Scientist: What is the starting design, and how does it sit?

Colleague: It is an antibody Fv against human lysosomal thioesterase PPT2.

Target: SYKPVIVVHGLFDSSYSFRHLLEYINETHPGTVVTVLDLFDGRESLRPLWEQVQGFREAVVPIMAKAPQGVHLICYSQGGLVCRALLSVMDDHNVDSFISLSSPQMGQYGDTDYLKWLFPTSMRSNLYRICYSPWGQEFSICNYWHDPHHDDLYLNASSFLALINGERDHPNATVWRKNFLRVGHLVLIGGPDDGVITPWQSSFFGFYDANETVLEMEEQLVYLRDSFGLKTLLARGAIVRCPMAGISHTAWHSNRTLYETCIEPWLS

Starting design: VH: QVQLVQSGAEVKKPGSSVKVSCKASGGTFSDYAISWVRQAPGQGLEYLGYIIPIFGTAKYNEKFKGRVTITADKSTSTAYMELSSLRSEDTAVYYCARGPGWSDFWEGYFDYWGQGTMVTVSS VL: DVVMTQSPLSLPVTLGQPASISCRSSQSLVYRDGNTYLYWFQQRPGQSPRRLIYKVSNRDSGVPDRFSGSGSGTDFTLKISRVEAEDVGVYYCMQGTHWPYTFGQGTKLEIK

All structures and binding changes here are computed, with no confirming measurement. Numbering is sequential along each chain. Binder residues carry HC (heavy chain) or LC (light chain); unprefixed residues are PPT2's.

HC A33, HC Y50, HC I52, HC P100, HC W102 and HC W106 surround W135. HC F55 lies against L46 and F139, while LC Y31 and LC Y37 meet P134.

Scientist: What happens with HC W102F and LC K55E?

Colleague: The tryptophan, in CDR-H3, touches F119, I130, W135 and F139; the lysine has no lasting partner. Predicted binding is probably reduced, so the start remains the current lead. Phenylalanine gains a backbone hydrogen bond to S122 but loses I130, perhaps filling this hydrophobic patch less fully, though neither substitution is isolated.

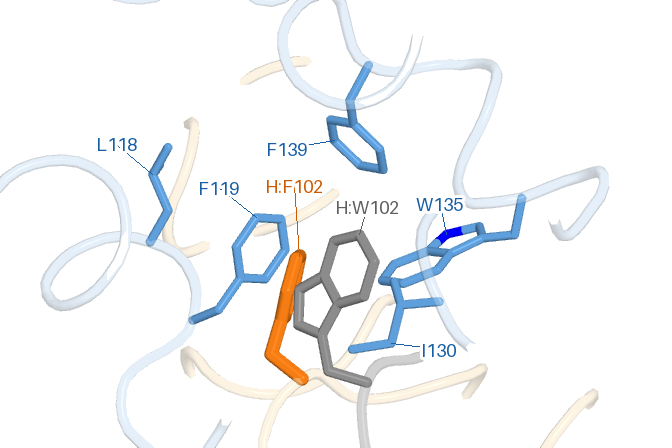
HC W102F (old side chain gray, new orange) with target F119, I130, W135 and F139 in blue. Throughout, dashed lines are the polar contacts of just the one model drawn; a bond that most other predictions lack is treated as absent in the text.

Scientist: And HC W102F with HC T57I, HC F105Y, HC E107S and LC W99R?

Colleague: Beyond the tryptophan contacts just described, HC F105 and HC E107 graze R129, while the other two hold nothing. This mutant far outperforms the start in silico and becomes the current lead. HC I57 meets L46, HC Y105 rests on R129, HC F102 keeps all four hydrophobic partners, and LC R99 forms a salt bridge with E138. Added nonpolar contact and charge pairing plausibly both help.

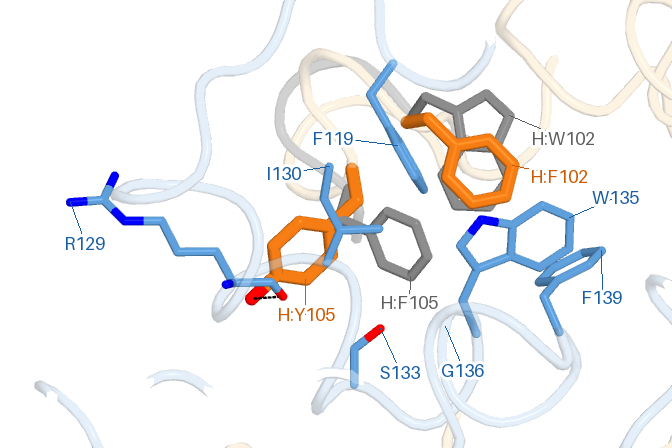
HC W102F and HC F105Y with F119, R129, I130, W135 and F139.

Scientist: What about reverting with HC S107E?

Colleague: The serine has no stable contact. Predicted binding is essentially unchanged, and serine stays. Glutamate finds no partner either.

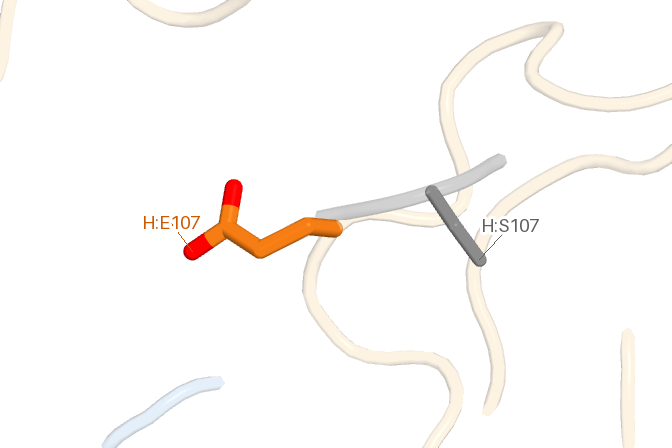
HC S107E, with no target residue close enough to draw.

Scientist: HC Y50W and HC I54M, in CDR-H2?

Colleague: The tyrosine touches W135 and hydrogen-bonds to E138; the isoleucine brushes W117. Predicted binding is improved, and both substitutions carry forward. HC W50 spans W135 and F139, so its broader ring may repay the lost bond. HC M54 makes a backbone hydrogen bond to R43.

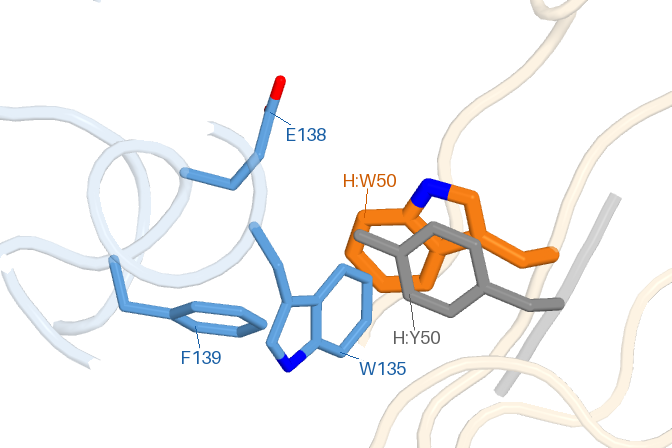
HC Y50W with W135, E138 and F139.

Scientist: How does LC Y31N fare?

Colleague: This CDR-L1 tyrosine covers S133 and P134. The mutant is a poorer predicted binder than the current lead. Asparagine keeps P134 and bonds to the Y132 backbone, but two HC contacts with W135 disappear, suggesting the ring helps seat the antibody.

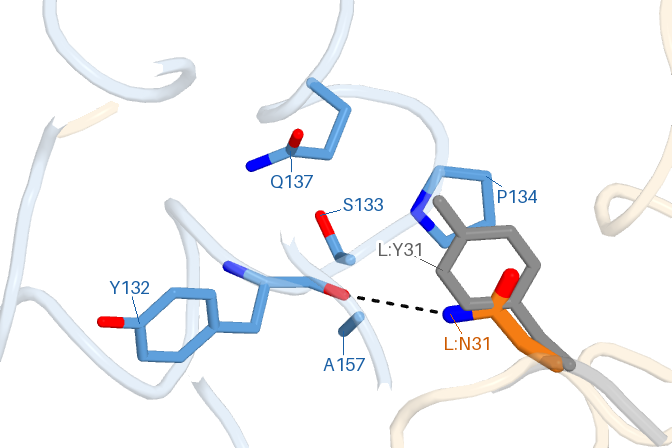
LC Y31N with Y132, S133 and P134.

Scientist: HC D31Y with LC R59L?

Colleague: Neither original residue engages PPT2. The mutant scores level with the current lead and is set aside. In CDR-H1, HC Y31 reaches L118, P120 and the W117 backbone, but the LC R99 salt bridge goes, possibly cancelling the gain.

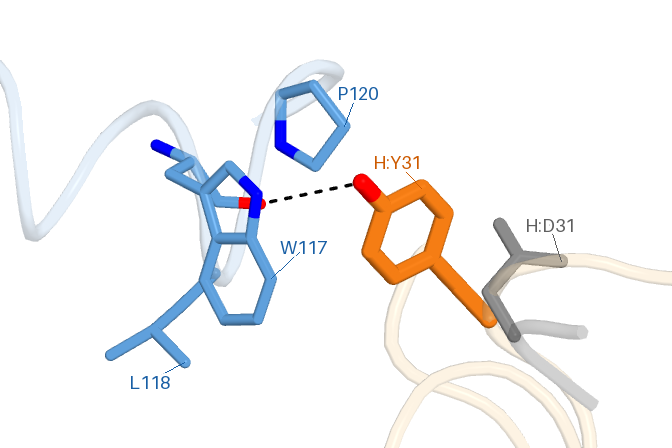
HC D31Y with W117, L118 and P120.

Scientist: What of HC W50Y, HC S103P and HC S107E?

Colleague: HC W50 contacts W135 and F139, HC S103 skims T121 and I130, and HC S107 is free. By the model, this mutant is far less likely to bind. Tyrosine regains E138 but loses both aromatic partners, and HC A33 and HC G101 release W135. Proline may distort CDR-H3, compounding the smaller ring.

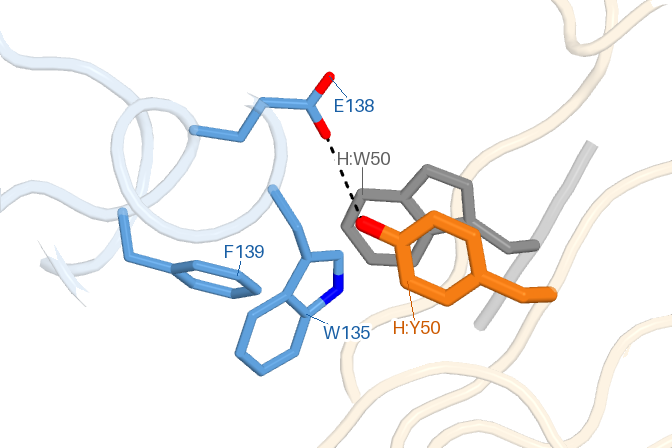
HC W50Y with W135, E138 and F139.

Scientist: And HC D31Y alone?

Colleague: The aspartate has no regular partner. Predicted binding is about the same, so the current lead stands. Tyrosine touches P120, but the LC R99 salt bridge is again lost.

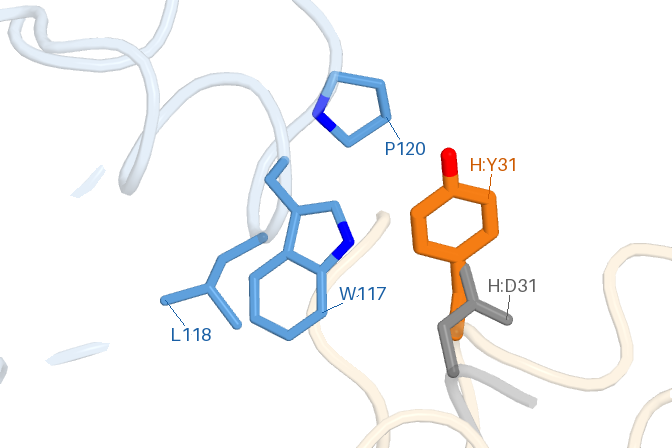
HC D31Y beside W117, L118 and P120.

Scientist: Suppose HC W50Y and HC S107E come with HC I57F?

Colleague: HC I57 rests on L46; the other two sit as before. The mutant slightly underperforms in silico. HC Y50 keeps W135, and HC F57 shifts to R47 and F139. This milder loss hints that proline hurt earlier, although phenylalanine could be compensating here.

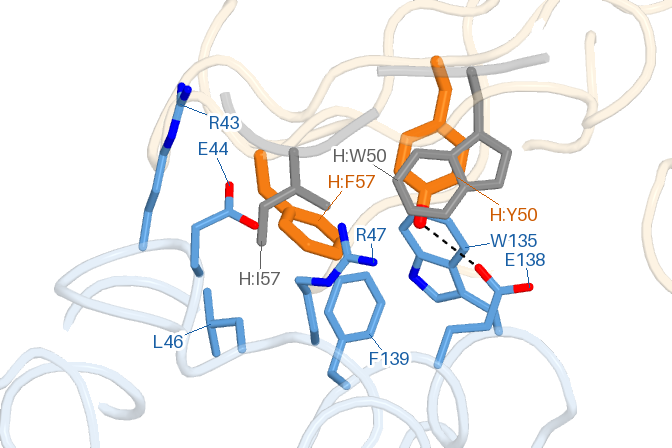
HC I57F and HC W50Y with L46, R47, W135, E138 and F139.

Scientist: HC D31Y, HC K59R, LC R59L and LC G96A together?

Colleague: HC K59 pairs with E51 and E138, LC G96 grazes P134, and the others are unengaged. Predicted binding is slightly improved, making this the current lead. Arginine keeps both salt bridges despite nearby R47, and alanine still only grazes P134. Since the other pair was neutral, these two may supply the gain, but the contacts don't show how.

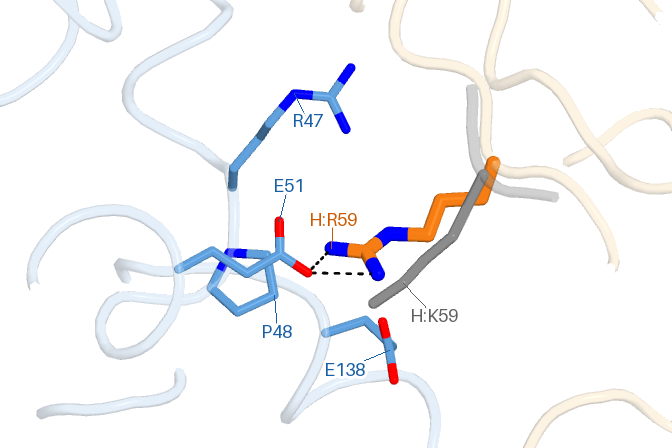
HC K59R with R47, E51 and E138.

Scientist: What about HC F55W, HC R59S, HC Y105K, LC Y31S and LC R32L?

Colleague: HC F55 touches L46, W117, L118 and F139; HC R59 holds both glutamates; HC Y105 meets R129. The LC pair covers S133, P134, N156 and A157. The mutant ties in silico and is not kept. HC W55 preserves the hydrophobic contacts, and HC K105 bonds to the R129 backbone. Salt bridges are lost, perhaps offset by removing the repulsion between LC R32 and R168.

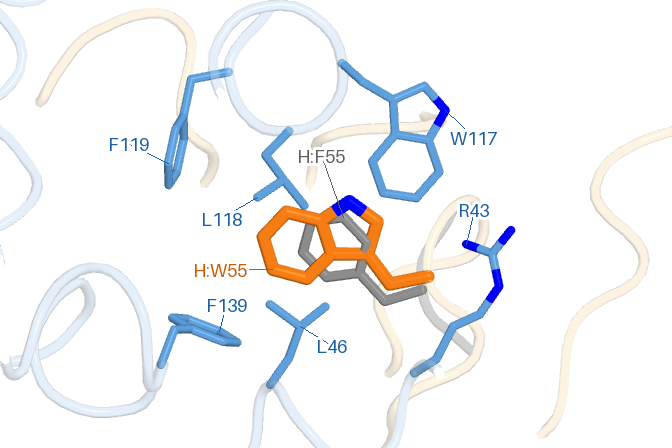
HC F55W with L46, W117, L118 and F139.

Scientist: HC S103T, HC Y105D, HC S107E, HC G108Y and LC G34A?

Colleague: HC S103 makes a backbone bond to T121 and HC Y105 leans on R129; the rest lack partners. This mutant scores slightly above the current lead and replaces it. The new residues hardly touch PPT2, but HC D104 now bonds to S122 and HC W106 reaches R129, so the loop may settle better.

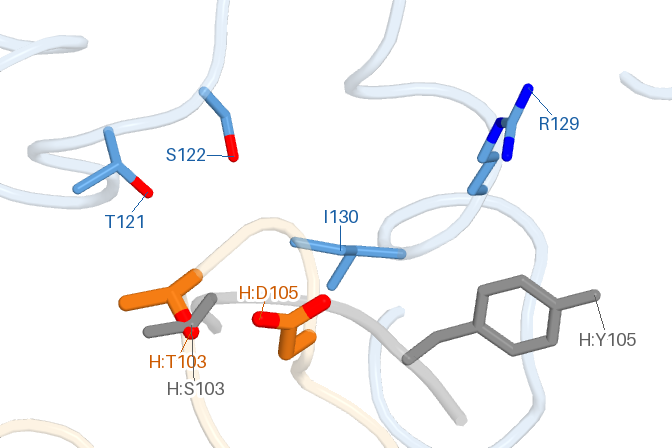
HC S103T and HC Y105D with T121, S122, R129 and I130.

Scientist: LC R99K?

Colleague: This CDR-L3 arginine pairs with E138. Predicted binding is unchanged, and arginine stays. Lysine keeps that bridge, suggesting either cation serves, although HC R59 loses both of its own.

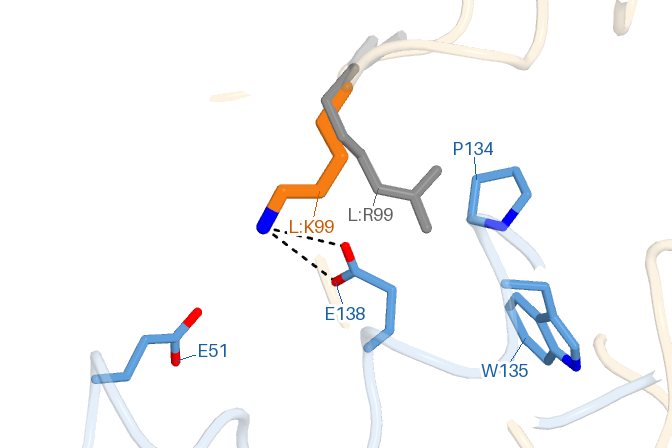
LC R99K with E51, P134, W135 and E138.

Scientist: LC R32E with LC Y37V?

Colleague: The arginine lies on N156 and A157, near R168; the tyrosine presses on P134. The result is a far poorer predicted binder. Glutamate moves to Y132 and L153, valine scarcely reaches P134, and HC contacts shift. Losing the ring may unseat the interface, but the charge reversal could also contribute.

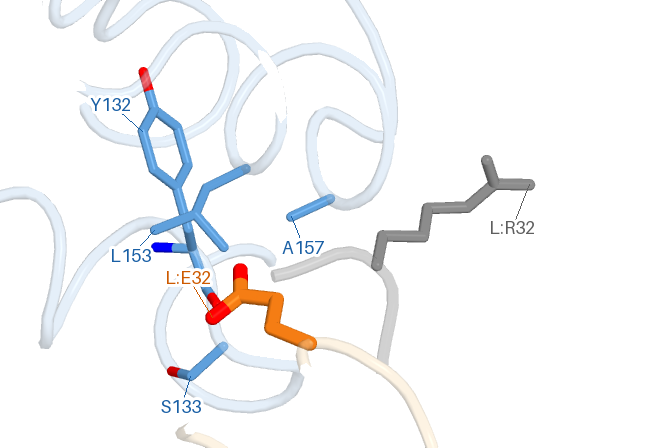
LC R32E, with the old binder laid onto the new pose, beside Y132, L153 and A157.

Scientist: And HC Y108G with LC N35Y?

Colleague: Neither original residue holds the target. The model finds no real difference, so neither substitution is kept. Their replacements also lack lasting contacts.

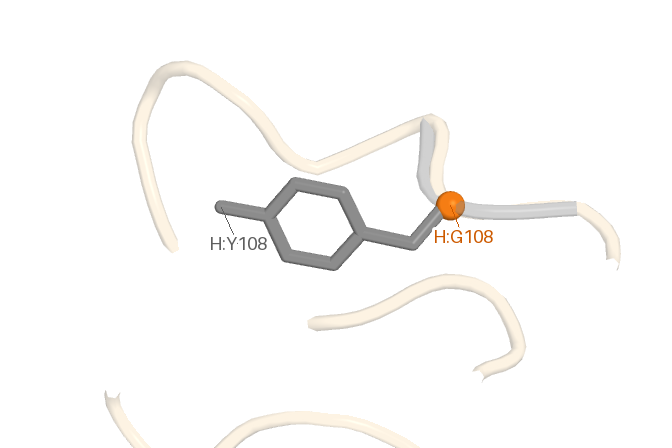
HC Y108G, with no target residue within drawing range.

Scientist: Which design is best overall?

Colleague: The mutant that introduced HC S103T, a far better predicted binder than the start, with a confidently modelled interface.

Final design: VH: QVQLVQSGAEVKKPGSSVKVSCKASGGTFSYYAISWVRQAPGQGLEYLGWIIPMFGIARYNEKFKGRVTITADKSTSTAYMELSSLRSEDTAVYYCARGPGFTDDWEYYFDYWGQGTMVTVSS VL: DVVMTQSPLSLPVTLGQPASISCRSSQSLVYRDANTYLYWFQQRPGQSPRRLIYKVSNLDSGVPDRFSGSGSGTDFTLKISRVEAEDVGVYYCMQATHRPYTFGQGTKLEIK

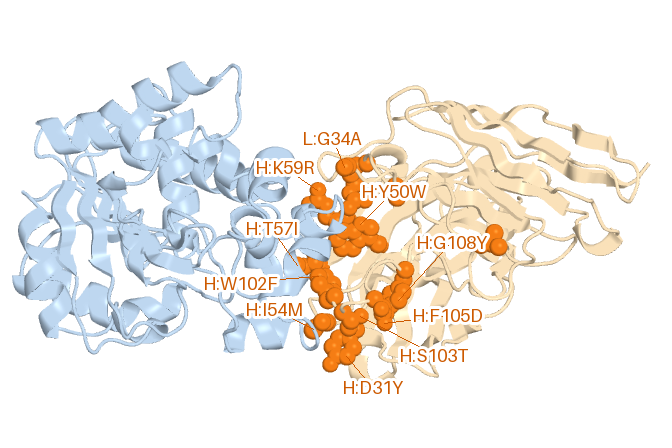
The final complex, with PPT2 pale blue, the binder pale orange and side chains differing from the start as orange spheres.

Scientist: So what does PPT2 want from a binder?

Colleague: The predictions favor an aromatic enclosure for W135 and neighboring F139, built from HC W50, HC F102 and HC W106, with hydrophobic HC F55 and HC I57 over L46. They favor positive side chains at HC 59 and LC 99 facing E138, and tyrosines at LC 31 and LC 37 against P134, though one combination tolerates serine at both HC 59 and LC 31.

They disfavor asparagine at LC 31. On evidence from combined substitutions only, they also argue against a smaller ring at HC 50, proline at HC 103, and glutamate at LC 32 paired with valine at LC 37.